# Minibinder design against a Nudix hydrolase domain-containing protein

The target is a Nudix hydrolase domain-containing protein from the Rhizobium/Agrobacterium group.

Target sequence: MPKKKNKTYLGQLAEAADKLFHGQAVDQYAAICYRRRPDSQAIEVLLITSRETGRWVIPKGWAMDKRLPHQVAEREAWEEAGVKGKAKKKPFGYYTYLKTLDTGGKVPSIVQVHLVEVVALQTEFKEKGQRSIAWFPPHEAATHVREPELKGLLGKVESLLGRQATGGTVDRKAS

Starting binder: MELREELEEKIEEARELLAEEDEYSPEERALFIAGAMVLFLARYDITDPEAIEVLREEIARPGPDSAEKIVAALERLLREA

This is the structural model for those sequences.
Amino acid sequence: MPKKKNKTYLGQLAEAADKLFHGQAVDQYAAICYRRRPDSQAIEVLLITSRETGRWVIPKGWAMDKRLPHQVAEREAWEEAGVKGKAKKKPFGYYTYLKTLDTGGKVPSIVQVHLVEVVALQTEFKEKGQRSIAWFPPHEAATHVREPELKGLLGKVESLLGRQATGGTVDRKAS
Amino acid sequence: MELREELEEKIEEARELLAEEDEYSPEERALFIAGAMVLFLARYDITDPEAIEVLREEIARPGPDSAEKIVAALERLLREA
């Protein structure tokens, strides 16, 4: 099947690679929404199902006019999962997902991830009923997602947050 | 964070992905590794022509050897770091 009329399949891939080399490849922002169980101190993270594939993913969406990246992550968490939370402005990390082209080929695309501390869960939100929503320990969440770098990001959540939440004395030792 | 240390981490992650057979096709594996490498090069402003050419070729025509070719490019960068 021929590629898009403006550009060949190879030309489209070359453009994507060039954008990534110049640091302009991020086109989506995502939220790792986390909470701490009050009685167990366990960290949990939120996953939702993709409407397209049914696979477990984290909330994500495109850049928005007049919104900073972490504000996009906050908004997508609200719209897709009913999470009202506070996103950290500093990116937590990045992961690659594979975007399927109209020609059936795939190209890597980069998602910027922000941690979102859950403040409240809403019962009414834009995509209510359209996706499954579930909470997992971070290491278990990592087994459910497909993207290798996202597995790694989820795995790092507990080590960064669990220590601070389980031990006030650890806060004293801040290096 | 040091370039060498982060590059070692990326190589280790890629090798772990190569060891897991049933979750990804060989082509998908290569593309995931390619994405990680492109991000790494962009973050550190690396413009090594050989690494860039390997990325372009393997992203354009992913095949069963693509992931190992990309890992080899990372390993070469590590030796030079």

Every structure described here, and every gain, loss or lack of change, is a computed estimate rather than a measurement.

## Helix 2 and its flanking loops

Round 1 makes the swap V38F in binder helix 2 and scores below the starting design, which remains the current lead. The valine rests against target L20 and F21, whereas the variant cannot be placed reliably on the target. A phenylalanine ring may be too large for this hydrophobic spot.

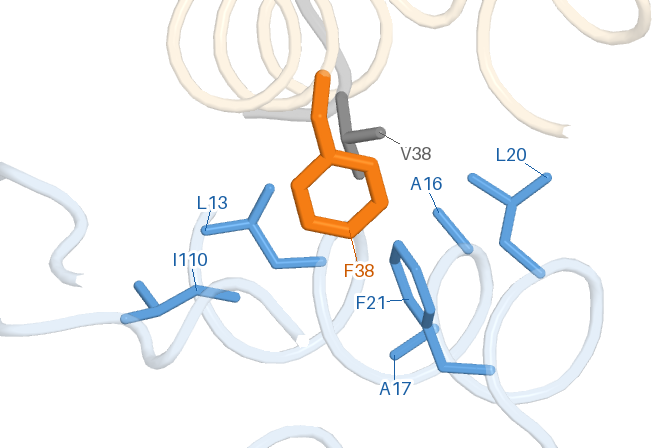
V38F, with the old side chain in gray, the new one in orange and target residues including L20, F21 and I110 in blue. The close-ups each come from a single predicted structure, whose polar contacts are dashed; some don't hold up in repeat predictions, and the text doesn't count them.

Round 2 tries E23Q, in the loop before helix 2, and is predicted to be beneficial. The backbone hydrogen bond to target R146 survives, the salt bridge to target K151 goes, and elsewhere binder R43 meets target Y9. The salt bridge appears dispensable, though the contacts do not clearly explain the gain. E23Q is carried forward.

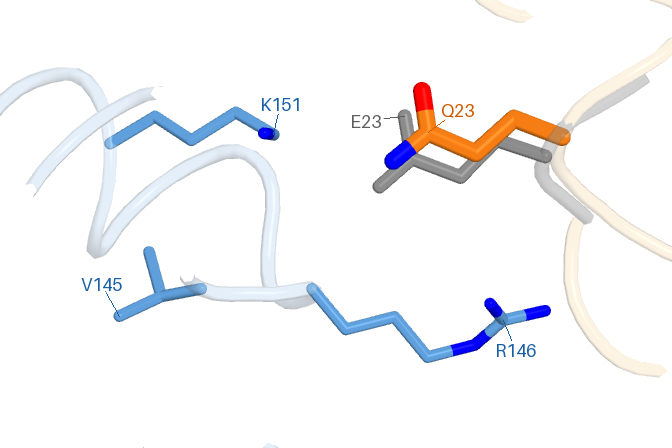
E23Q beside target V145, R146 and K151.

Round 3 pairs F32L with V38H in helix 2 and scores far below the current lead. L32 keeps target L98 but trades E147 and P148 for T96 and Y97, while H38 hydrogen-bonds to the backbone of target L20. The binder shifts, loses the salt bridge from its E28 to target R146, and brings both K10 and the like-charged E13 near target E149. Losing the ring or placing a polar group among hydrophobic residues could each be costly, but the two are not separated.

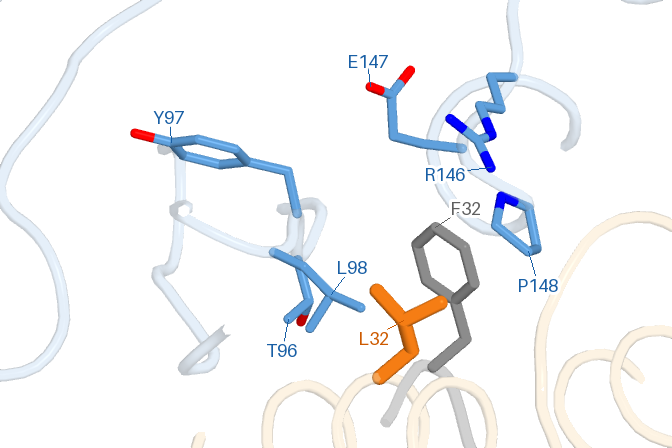
F32L with target T96, L98, E147 and P148.

In round 4, the helix 2 swap L31E is predicted to destabilize the complex. The glutamate forms a salt bridge with target K106 but gives up the leucine's contact with P108. As the binder moves, its E28 and F32 leave target L98, and its Y24 leaves target P148. New charge pairs, including binder D45 with target K19, seem not to repay the lost packing.

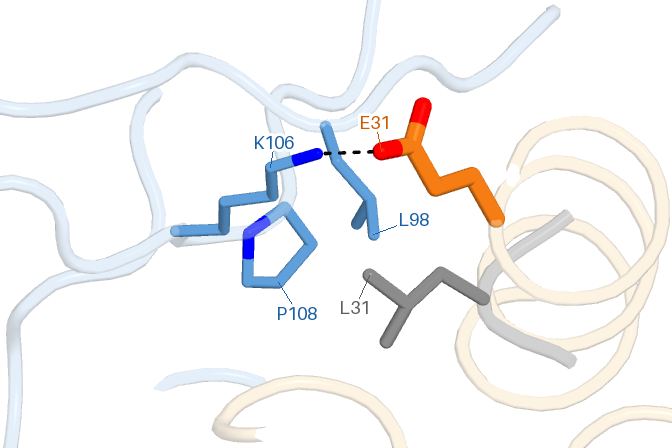
L31E next to target L98, K106 and P108.

Round 5 introduces G35T midway along helix 2 and is predicted to be strongly deleterious. The glycine only grazes target T96, while the threonine sits against it and adds a hydrogen bond. However, binder L31, F32 and R56 lose target K106, L98 and L20, respectively. The added bulk may keep the helix from seating closely against the target's strands.

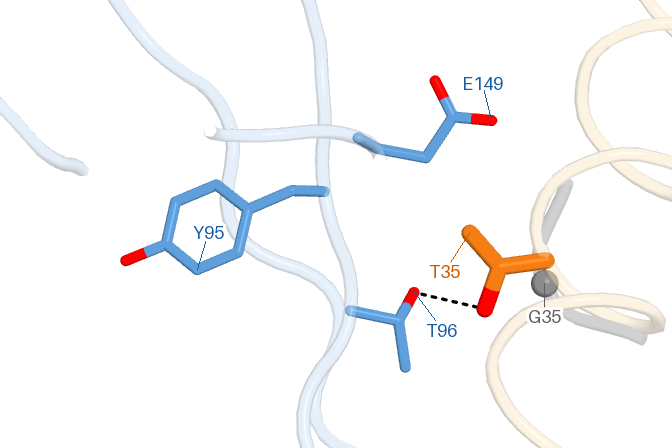
G35T with target Y95, T96 and E149.

Round 6 tests D48I, in the loop after helix 2, and scores far below the current lead. The aspartate has no consistent contact with the target, and the variant's binding position is uncertain, so contacts offer no explanation. Aspartates often cap the start of a helix, and this one may support the binder's own fold.

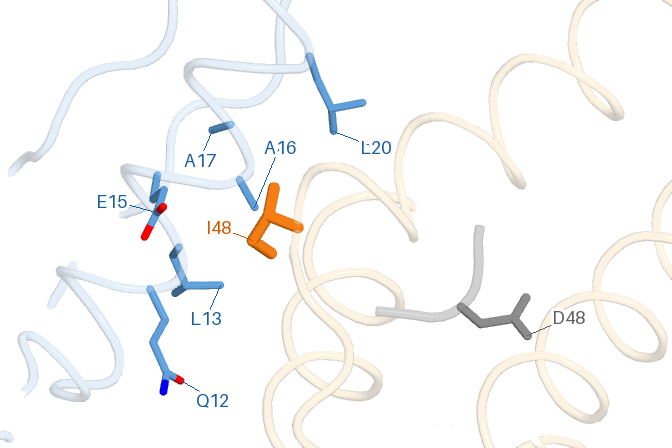
D48I laid onto the earlier design's pose, with target residues including Q12, A16 and L20.

Round 7 brings F32Y to helix 2 and is predicted to stabilize the complex. The tyrosine retains the ring's contacts with target L98, E147 and P148 and also reaches T96. The binder resettles, with its L39 and A42 leaving target L13 and its R43 leaving target Y9. A ring with a polar tip plausibly suits this partly polar patch. F32Y joins the current lead.

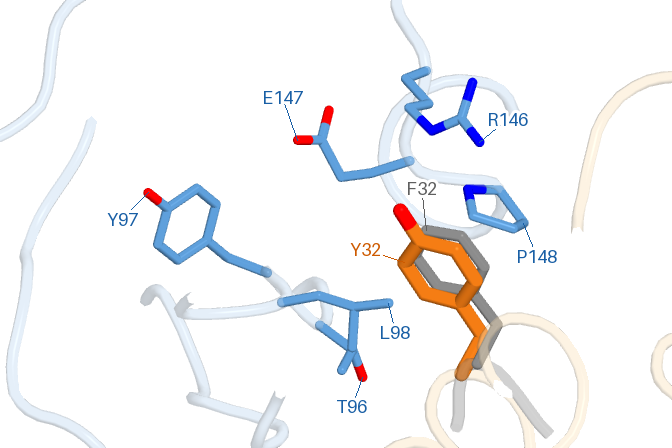
F32Y among target T96, L98, E147 and P148.

Round 8 combines L31F and A36V in helix 2, and the pair is predicted to be strongly deleterious. F31 holds target L98 but loses K106, and V36 presses on target E149, which the alanine only brushed. The binder shifts, pulling its Y32 off target T96 and L98 and its E28 off L98. Crowding is a plausible cause, though either larger side chain could be responsible.

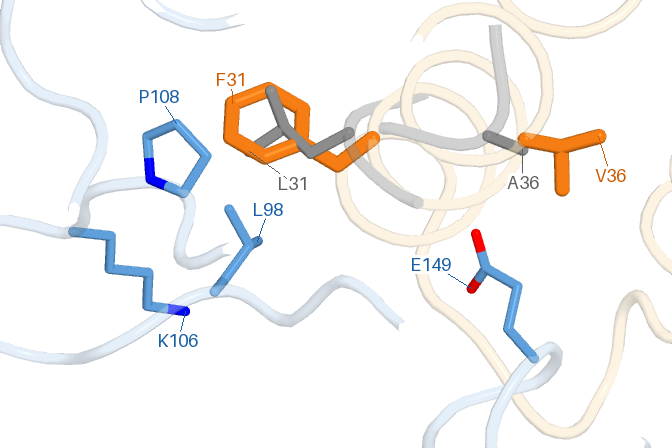
L31F and A36V with target L98, K106, P108 and E149.

## The target's L20–F21 patch and basic side chains

Round 9 makes the swap L55V in helix 3 and is predicted to be neutral. The leucine touches target F21, and the valine touches neighbouring L20 instead. One hydrophobic contact apparently substitutes for the other, and the current lead keeps L55.

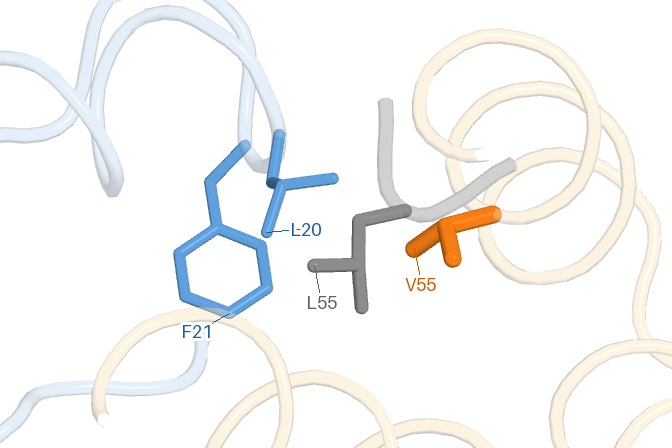
L55V beside target L20 and F21.

Round 10, E28D near the start of helix 2, scores about level with the current lead. The shorter acid still lies against target L98 and forms salt bridges with both K106 and R146, although binder Q23 loses its backbone hydrogen bond to R146. The swap is not kept.

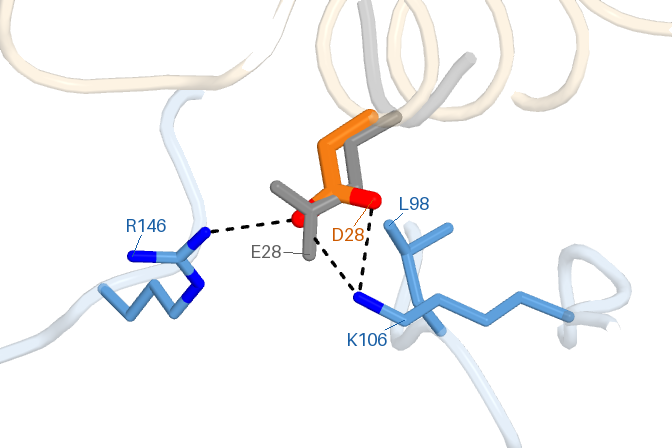
E28D with target L98, K106 and R146.

Round 11 tries E28N at the same site and is predicted to destabilize the complex greatly. No dependable bound arrangement emerges. Asparagine is close to aspartate in size but cannot form salt bridges with target K106 and R146, which suggests that negative charge matters more here than length.

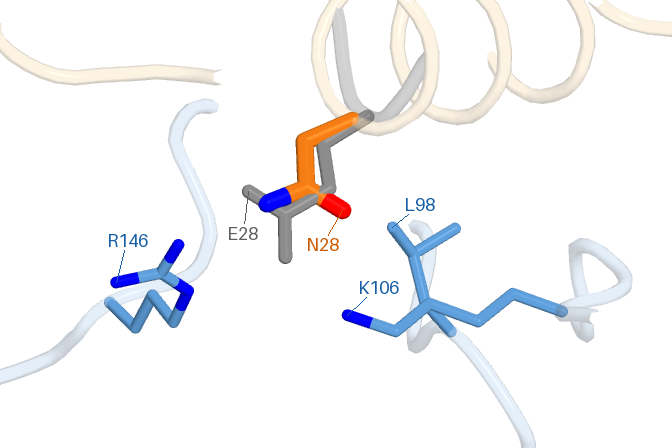
E28N superimposed on the earlier design's pose, with target L98, K106 and R146.

Round 12 combines A42K in helix 2 with I52K in helix 3 and scores above the current lead. Where the alanine had no lasting contact, K42 lies along target F21 and A25 and hydrogen-bonds to the backbone of L20 and G23. K52 touches target F21 as the isoleucine did, while binder V38 gains target I110 and binder A60 gains target A14. The new backbone bonds are a plausible contributor, but neither swap is tested alone. Both are carried forward.

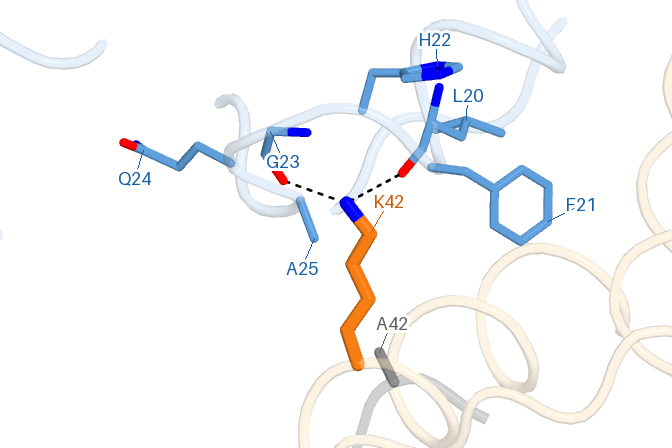
A42K alongside target L20, F21, G23 and A25.

In round 13, Q23E restores the original loop residue and is predicted to be neutral. The salt bridge to target K151 returns, and the backbone bond to target R146 persists. Together with round 2, this suggests that the bridge adds little and that glutamine's advantage depends on the rest of the design. Q23 stays.

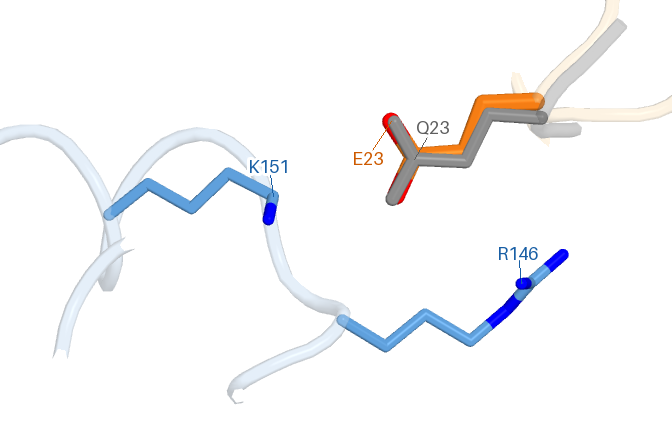
Q23E near target R146 and K151.

Round 14 places R56Y in helix 3 and scores about the same as the current lead. A salt bridge with target D18 gives way to ring contacts with target A17, D18 and F21, and binder V38 loses target I110. These changes seem to cancel, and R56 is retained.

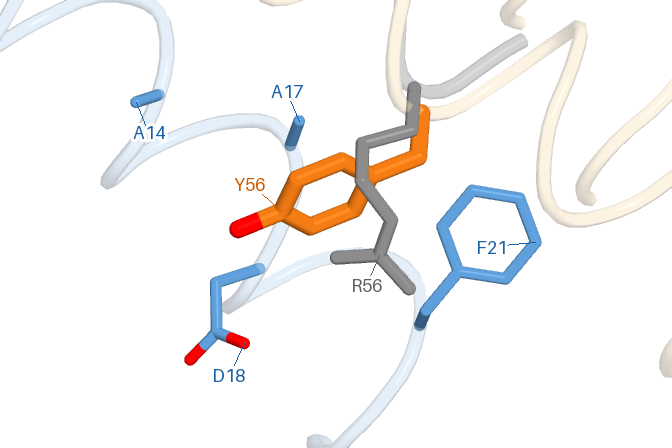
R56Y with target A14, A17, D18 and F21.

## The helix 2 face and the interface rim

Round 15 tests L39S in helix 2 and is predicted to be beneficial. The leucine contacts target Y94 and I110, while the serine keeps only I110. Binder R43 takes over at target Y94, binder K10 forms a salt bridge with target E149, and binder K42 adds a hydrogen bond to the backbone of target Q24. A smaller side chain may give its neighbours room to settle. L39S enters the current lead.

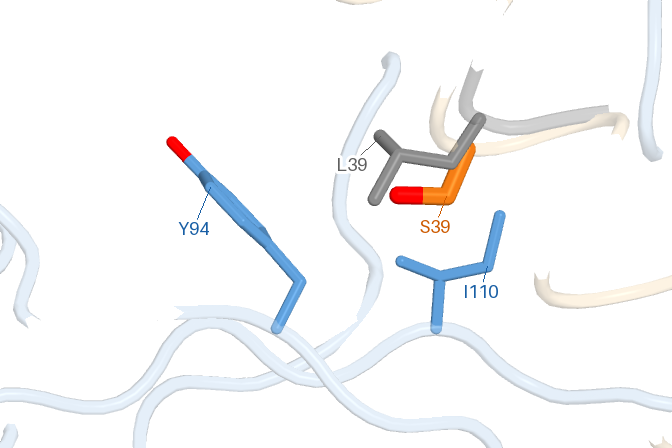
L39S beside target Y94 and I110.

Round 16 makes the swap R61K, in the loop after helix 3, with a predicted neutral effect. Both side chains are positive and only skim target L10, so little changes at the interface. The current lead keeps R61.

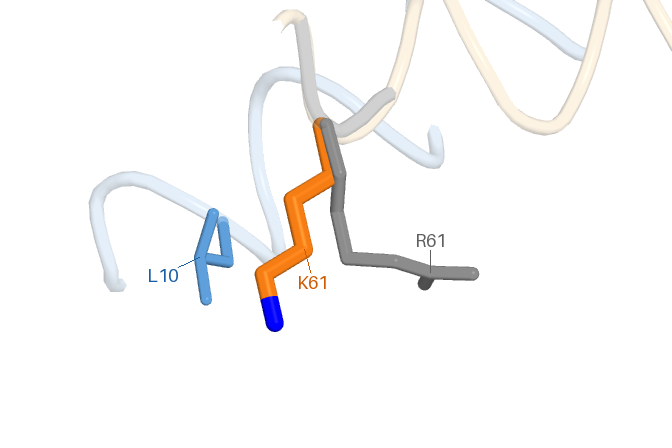
R61K near target L10.

With L31I in helix 2, round 17 scores on a par with the current lead. The isoleucine preserves contact with target L98 and K106 and adds V107 and P108, while binder V38 loses target I110. An aliphatic side chain of this size appears to fit with either branching pattern. L31 stays.

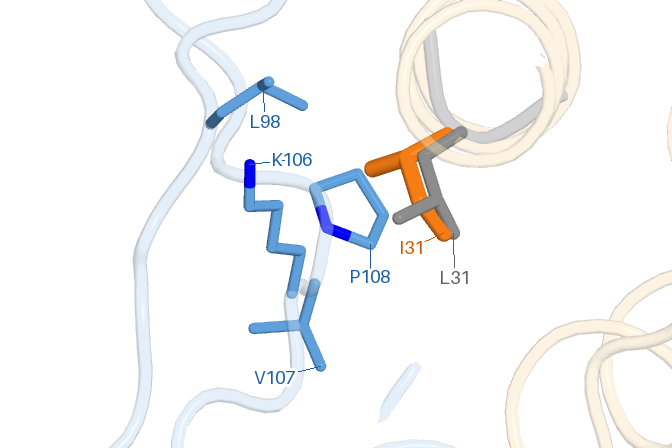
L31I with target L98, K106, V107 and P108.

Round 18 tries K42R in helix 2 and is predicted to be strongly deleterious. The arginine finds a salt bridge with target D27 but abandons the lysine's hydrogen bonds to the backbone of target L20, G23 and Q24, along with its contacts to F21 and A25. Since the charge is unchanged, shape probably matters: lysine's compact ammonium group may fit among backbone carbonyls where a broad, flat guanidinium cannot. K42 is retained.

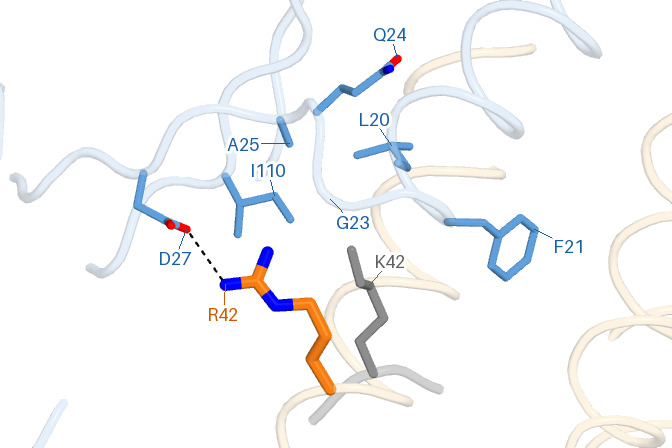
K42R with target residues including L20, G23, Q24 and D27.

## The whole interface

The best design is the one from round 15. It carries E23Q, F32Y, L39S, A42K and I52K, scores far above the start, and has a confidently predicted interface.

Final binder: MELREELEEKIEEARELLAEEDQYSPEERALYIAGAMVSFLKRYDITDPEAKEVLREEIARPGPDSAEKIVAALERLLREA

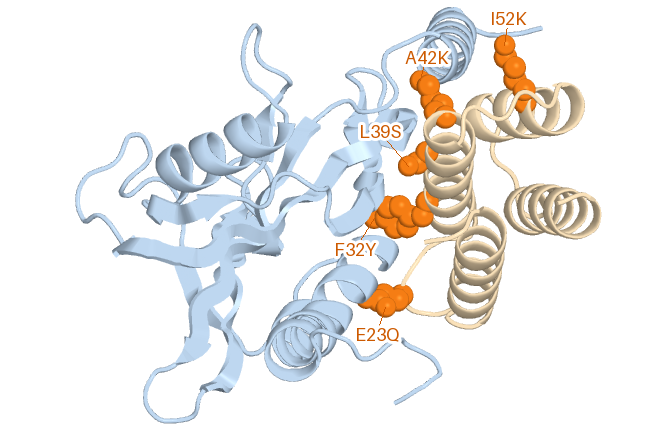
The final complex, with the target in pale blue, the binder in pale orange and side chains that differ from the start as orange spheres.

Against the target's strands and nearby R146–P148 segment, the predictions favor an acid at binder position 28 to pair with target K106 and R146, and leucine or isoleucine at 31 against target L98. Position 32 does best with an aromatic ring, preferably tyrosine, spanning target T96, L98, E147 and P148. Binder L17 and Y24 also cover target P148, though neither is varied.

Around target L20 and F21, they favor a compact hydrophobic residue such as valine at binder position 38 and a lysine at 42 to reach the target's backbone. Serine is preferred over leucine at 39. Binder positions 55, 56 and 61 tolerate the alternatives tried, and lysine at 52 is supported only together with K42.

In the binder, the predictions argue against neutralizing position 28, putting an acid at 31, adding bulk at 35 or 38, enlarging 31 and 36 together, using arginine at 42, or replacing D48 with isoleucine. They also disfavor gaining a new salt bridge or hydrogen bond at the expense of the packing around it.